# Mutations in an antibody Fv against an ASH domain-containing protein

The target was abnormal spindle-like microcephaly-associated protein ASH domain-containing protein.

Target sequence: MKIFKDPDLKEEIKAINFGKVKVGQSKEVTVWLLNDSKGILTNLAFEFSSPLPPSEKIEVVKAPVTIQPGKAEPLTLRWRPSAKFEQALEIGIRVTGEIVYVAKRKIEVEEEVKK

Starting Fv, numbered sequentially along each chain: VH: QVQLVQSGAEVKKPGSSVKVSCKASGYTFTDYFMHWVRQAPGQGLEWIGYIFPKLDLAEYNQKFKDKATITADESTNTAYMELSSLRSEDTAVYYCARGYNSLDYWGQGTLVTVSS VL: DIQMTQSPSTLSASVGDRVTITCSASSSGSFLHWYQQKPGKAPKLLIYTTSKLASGVPARFSGSGSGTEFTLTISSLQPDDFATYYCHQRNANLPTFGQGTKVEVK

All structures and binding outcomes here were predicted, and none rests on an experiment.

1. Once heavy S102R, light Y48F and light R90Q were made, the binder was predicted to grip the target far more loosely than the starting design, which remained the running best. Heavy S102 in CDR-H3 had hydrogen-bonded to target D8 through both backbone and side chain, light Y48 had rested against target D8 and K10, and light R90 had sat near the like charge of target K71. The variant could not be placed reliably. Crowding the D8 site with arginine was a plausible cause, but no mutation could be singled out.

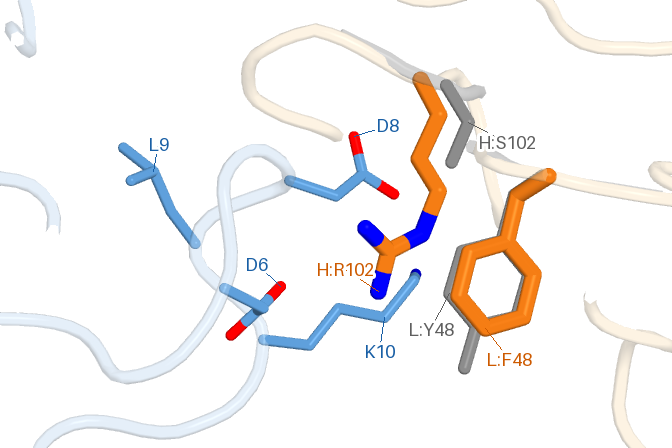
Heavy S102R and light Y48F on the earlier pose beside target D8 and K10, with old side chains gray, new ones orange and target residues blue. Dashes in these pictures mark polar contacts in a single prediction; only those that persist from model to model count as bonds in the text.

2. With heavy F52Y, heavy L55I and light L94P, predicted affinity rose. In CDR-H2, heavy Y52 lay against target D36 and G70 just as phenylalanine had. Heavy L55 had touched target D36 and S37, whereas the β-branched isoleucine covered S37, K38 and P69. Light position 94 made no lasting contact either way. A better fit at heavy 55 was the most visible explanation, though the mutations were not separated. All three were carried forward as the running best.

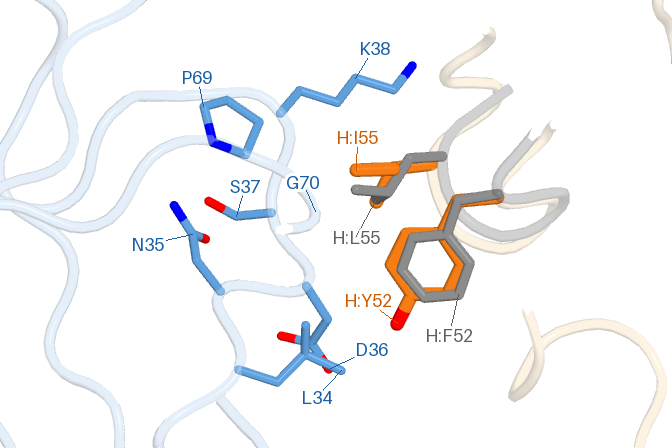
Heavy F52Y and L55I beside target D36, S37, K38, P69 and G70.

3. The model suggested that heavy Y52D with heavy I55L left affinity far lower than before. No trustworthy binding mode emerged, and the pair was dropped. Leucine merely restored a residue the starting design had tolerated, so suspicion fell on the aspartate, which removed the ring lying on target D36 and G70 and would have brought a negative charge close to D36.

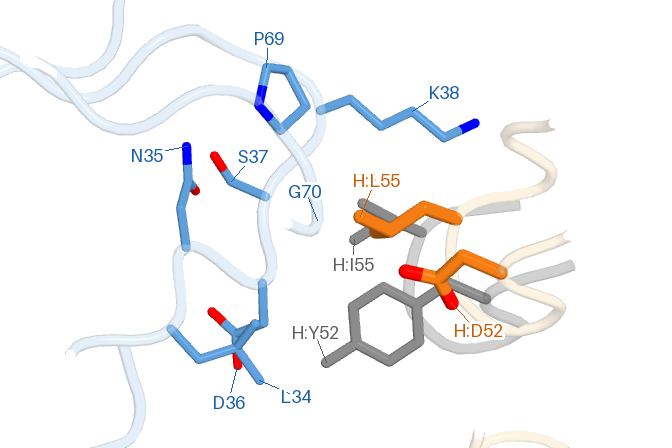
Heavy Y52D and I55L beside target D36, S37, K38, P69 and G70.

4. Against the target, the heavy I55P variant was predicted to perform far worse than the running best. Isoleucine had covered target S37, K38 and P69, while the proline design had no well-defined placement. Proline has less reach, lacks a backbone NH and restricts the main chain, so it may have both given up that packing and distorted CDR-H2.

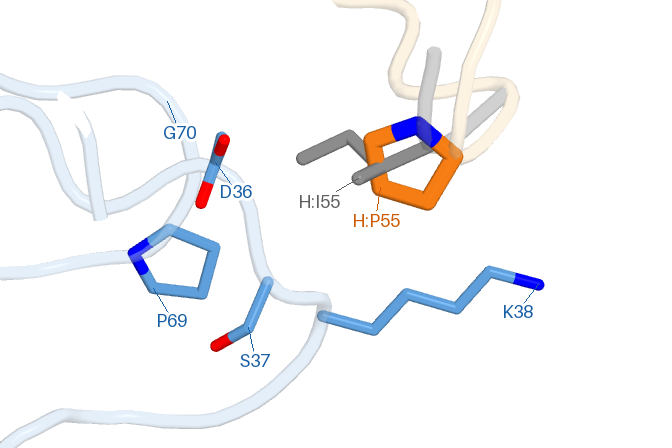
Heavy I55P, overlaid on the earlier pose, near target S37, K38 and P69.

5. For the light Y48E variant, binding was expected to decrease relative to the running best. This framework tyrosine had leaned on both target D8 and K10. Glutamate formed a salt bridge with K10 but also sat close to the acidic D8. Light T49 gained a hydrogen bond to target D8 and heavy D104 gained packing against target K10, yet heavy N101 lost its backbone bond to D8. A neutral ring probably suited this pair of opposite charges better than an acid did.

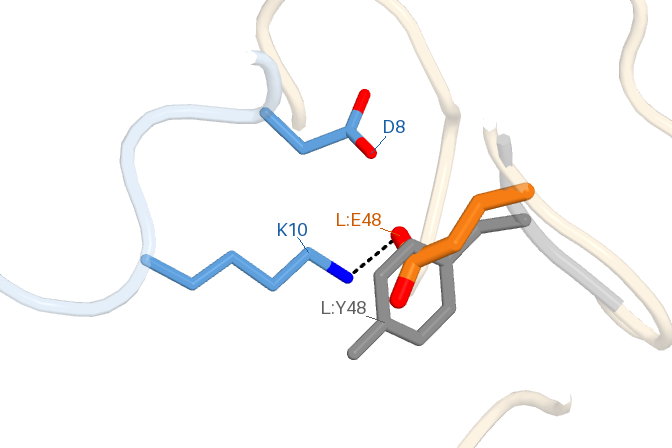
Light Y48E with target D8 and K10.

6. Once heavy Y100R was made, the modelled grip was looser than that of the running best. The CDR-H3 tyrosine had lain against target L9 and A72 and hydrogen-bonded to the A72 backbone. Arginine instead contacted target F4 and L9 and bonded to the L9 backbone. Next door, heavy N101 came to rest on target D8 but lost its hydrogen bonds to P7 and D8. The new contacts apparently did not repay the disturbance to the loop.

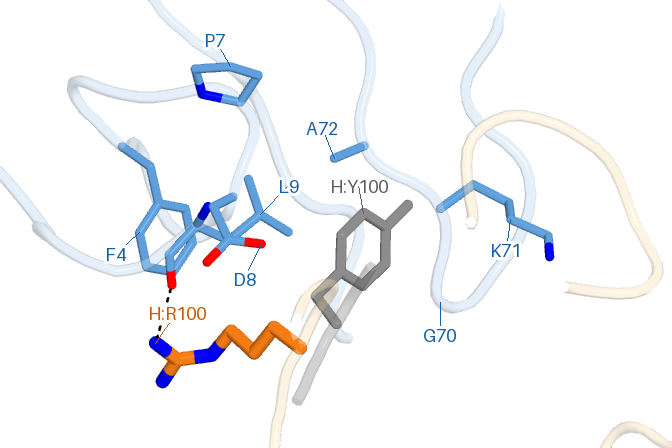
Heavy Y100R among target F4, P7, D8, L9 and A72.

7. When the binder carried heavy I55V, heavy Y100W and light T49V, its predicted affinity fell steeply, and no convincing complex was found. Valine shortened the side chain covering target S37, K38 and P69. Tryptophan put a larger ring, without tyrosine's hydroxyl, in the position facing target L9 and A72. Light T49 had only grazed target P7 and D8. Any of the three could have contributed, and none was kept.

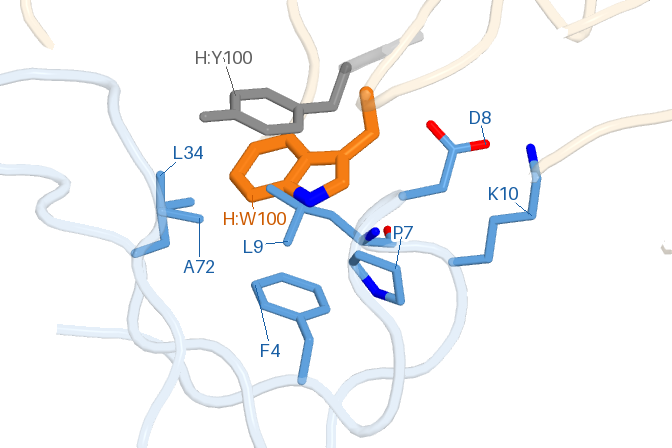
Heavy Y100W, superposed on the earlier pose, near target F4, L9 and A72.

8. The model suggested that heavy Y32Q, N101R and S102G together left affinity far below that of the running best. Heavy Y32 had made no regular contact, but heavy N101 had hydrogen-bonded to target P7 and D8, and heavy S102 to target D8 and K10. The new arrangement was too uncertain to read. A long arginine followed by a flexible glycine may have undone this close polar fit.

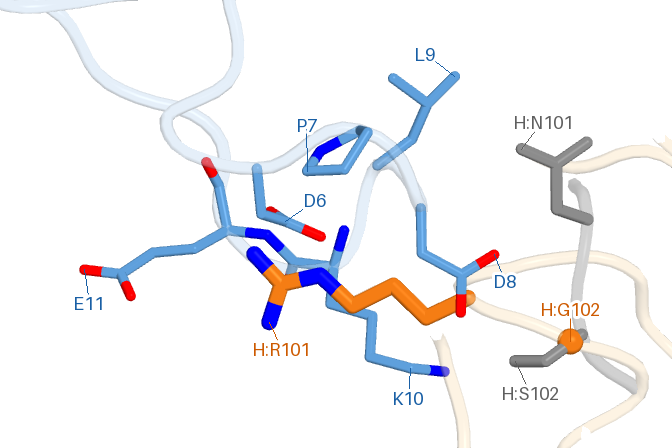
Heavy N101R and S102G, laid onto the earlier pose, by target P7, D8 and K10.

9. The design with heavy I55N and L57V performed far worse in the prediction than the running best and could not be positioned with any certainty. Heavy I55 and L57 had both touched target P69, with I55 also covering S37 and K38. Making one polar and the other shorter probably weakened their shared hydrophobic patch.

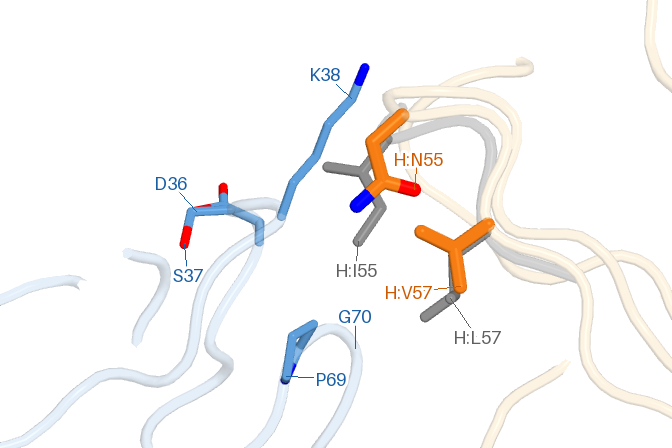
Heavy I55N and L57V on the earlier pose, beside target S37, K38 and P69.

10. With heavy L57H, binding was expected to weaken relative to the running best. Histidine kept leucine's contact with target P69 and even added a hydrogen bond to its backbone, so the contacts did not explain the loss. One possibility was that stripping water from the more polar ring cost more than the bond returned.

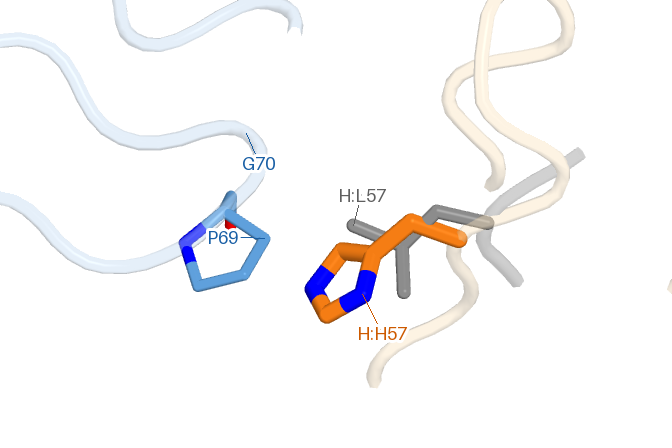
Heavy L57H with target P69 and G70.

11. Once heavy L57G was made, the binder was predicted to hold the target more loosely than the running best did. Without a side chain, the position lost its contact with target P69. Taken with the histidine result, this suggested that the proline ring was best met by a nonpolar side chain like leucine.

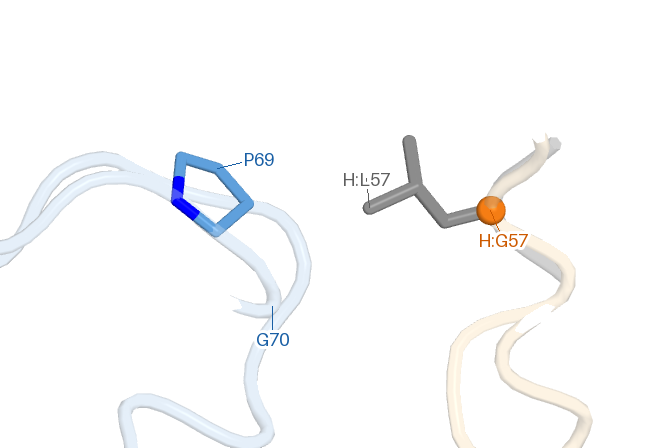
Heavy L57G with target P69 and G70.

12. When the binder carried heavy I55N alone, its computed affinity fell. Asparagine hydrogen-bonded to the target D36 backbone and still touched K38, but let go of S37 and P69. Its neighbours rearranged: heavy Y52 gained a bond to target D36 and left G70, heavy L57 reached target K38, and target K2 traded its salt bridge with heavy D31 for a hydrogen bond with heavy Y100. The added polar contacts seemed a poor exchange, and isoleucine stayed. The loss was milder than in design 9, implying that heavy L57V had added to the damage there.

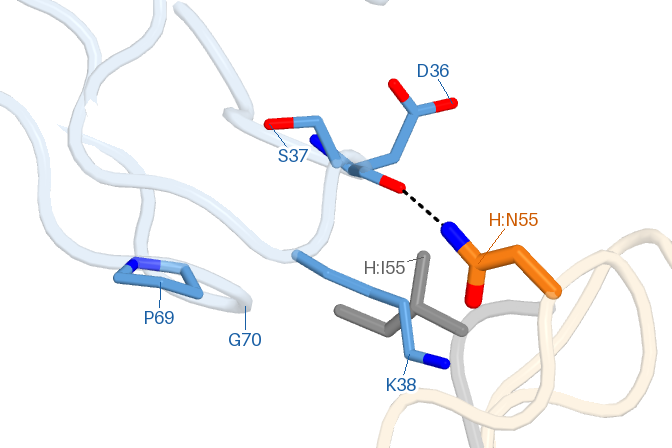
Heavy I55N beside target D36, S37, K38, P69 and G70.

13. The model suggested that heavy Y50K left affinity about where it was. In the running best, this CDR-H2 tyrosine only brushed target K71. Lysine placed a positive charge near K71, while the similar close approach of light R90 disappeared. One repulsion may simply have replaced another, and the mutation was not kept.

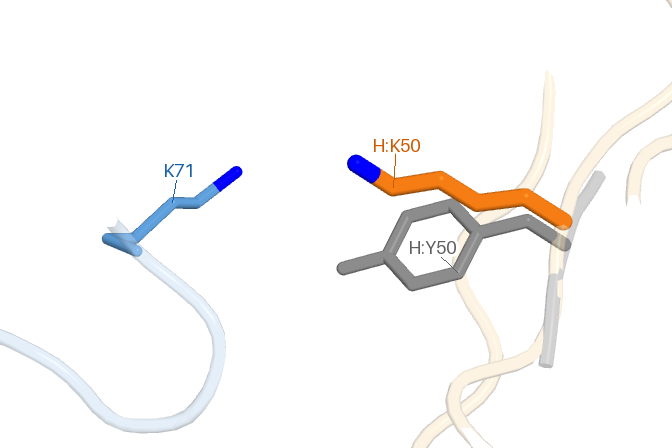
Heavy Y50K with target K71.

14. Against the target, the light N93S variant was predicted to perform on par with the running best, which stayed unchanged. Neither asparagine nor serine at this CDR-L3 position engaged the target consistently, so swapping one small polar residue for another presumably mattered little.

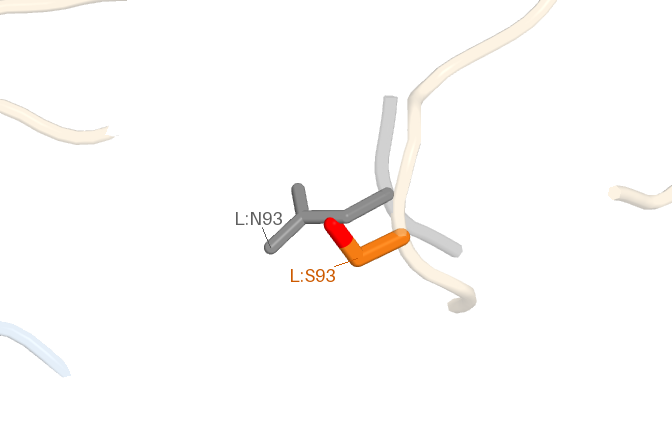
Light N93S, with no target residue near enough to draw.

15. For the design with heavy F33R and N101R, binding was expected to drop far below that of the running best. Heavy F33 in CDR-H1 had lain on target G70, and heavy N101 had bonded to target P7 and D8. The Fv now sat differently, with heavy R33 salt-bridged to target E98 and heavy R101 against target N43 and A45, hydrogen-bonding to N43. The original site probably could not accommodate one or both arginines.

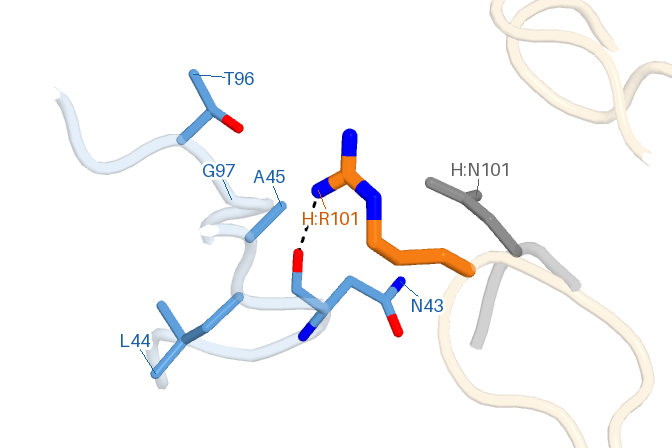
Heavy N101R near target N43 and A45, with the old binder laid onto the new pose.

16. Once light F31Y was made, the binder was predicted to grip the target more tightly than the running best did. This CDR-L1 phenylalanine had touched target P7 in the starting design but no longer did so steadily after design 2. Tyrosine restored the contact. Aromatic rings sit well against proline, and the hydroxyl may have helped orient this one, although no hydrogen bond to the target appeared. This design became the running best.

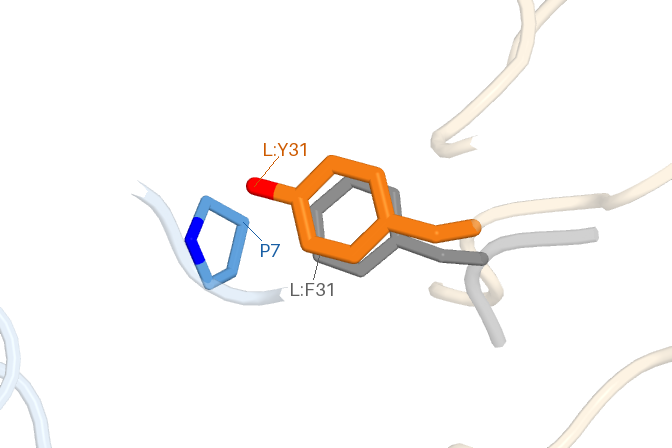
Light F31Y with target P7.

17. With heavy Y32Q and light R90K added, predicted affinity rose, and both were carried forward. Heavy position 32 had no persistent contact before or after, and light K90 in CDR-L3 remained near the like charge of target K71, as arginine had been. The contacts did not account for the gain, and neither mutation could be credited alone.

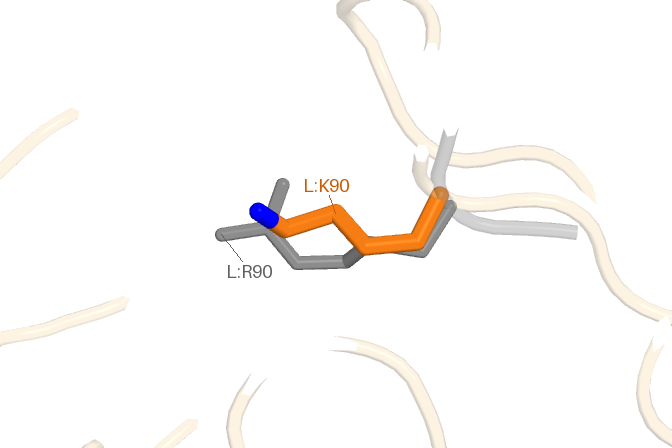
Light R90K, with no target residue near enough to draw.

18. The model suggested that heavy L57F, heavy D104P and light Y48F left affinity lower than before, and they were not kept. Heavy F57 still lay against target P69, but proline at heavy 104 gave up the salt bridge to target K10 and scarcely reached it. Light F48 held on to target K10 but lost D8, and heavy Y50 lost the hydrogen bond it had by then regained with target K71. The weaker hold on D8 and K10 was a likely cause, though the effects could not be separated.

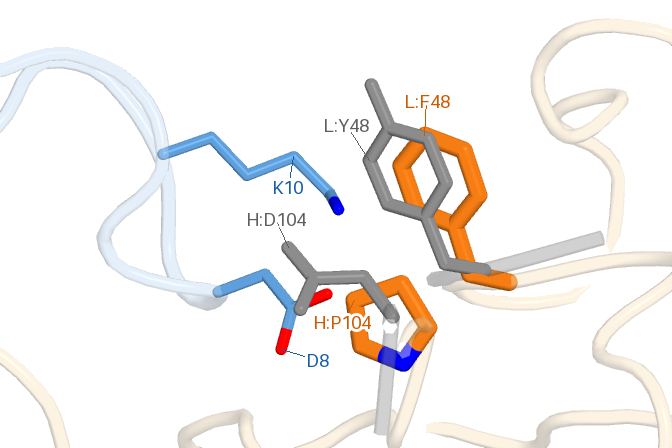
Light Y48F and heavy D104P with target D8 and K10.

The best overall was design 17, predicted to bind far better than the start and with a confidently modelled interface. It carried heavy Y32Q, F52Y and L55I, and light F31Y, R90K and L94P.

Final sequence: VH: QVQLVQSGAEVKKPGSSVKVSCKASGYTFTDQFMHWVRQAPGQGLEWIGYIYPKIDLAEYNQKFKDKATITADESTNTAYMELSSLRSEDTAVYYCARGYNSLDYWGQGTLVTVSS VL: DIQMTQSPSTLSASVGDRVTITCSASSSGSYLHWYQQKPGKAPKLLIYTTSKLASGVPARFSGSGSGTEFTLTISSLQPDDFATYYCHQKNANPPTFGQGTKVEVK

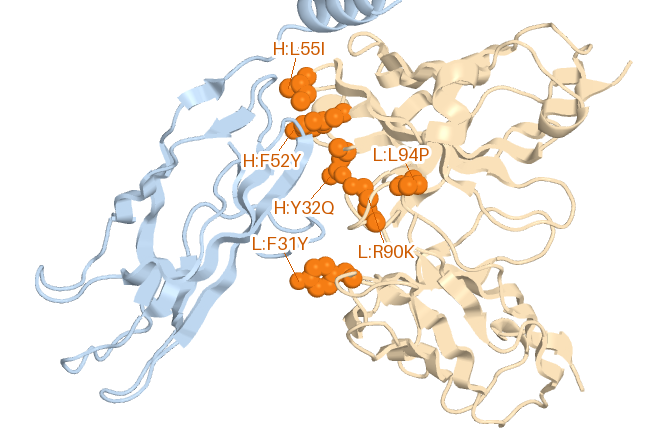
The whole final complex, with the target pale blue, the binder pale orange and side chains that differ from the start as orange spheres.

Along target P7 to K10, the predictions favored a compact, polar CDR-H3 flanked by tyrosines. Heavy N101 and S102 supplied hydrogen bonds around target P7 and D8, and the acidic heavy D104 paired with target K10. Light Y31 covered target P7, light Y48 spanned target D8 and K10, and heavy Y100 bridged target L9 and A72.

Across target D36 to K38 and P69 to G70, they favored aromatic rings at heavy 33 and 52, isoleucine at heavy 55 and leucine at heavy 57. Around that patch, heavy Y50 hydrogen-bonded to target K71, and heavy D31, K54 and E59 formed salt bridges with target K2, D36 and K71 respectively, though those three were never varied.

The predictions argued against arginine at heavy 100, glutamate at light 48, proline or asparagine at heavy 55, and glycine or histidine at heavy 57. On the weaker evidence of combined mutations, they also disfavored arginine at heavy 33, 101 or 102, aspartate at heavy 52 and proline at heavy 104. On this surface, they generally favored keeping the existing packing and CDR-H3 hydrogen bonds over adding a new polar contact.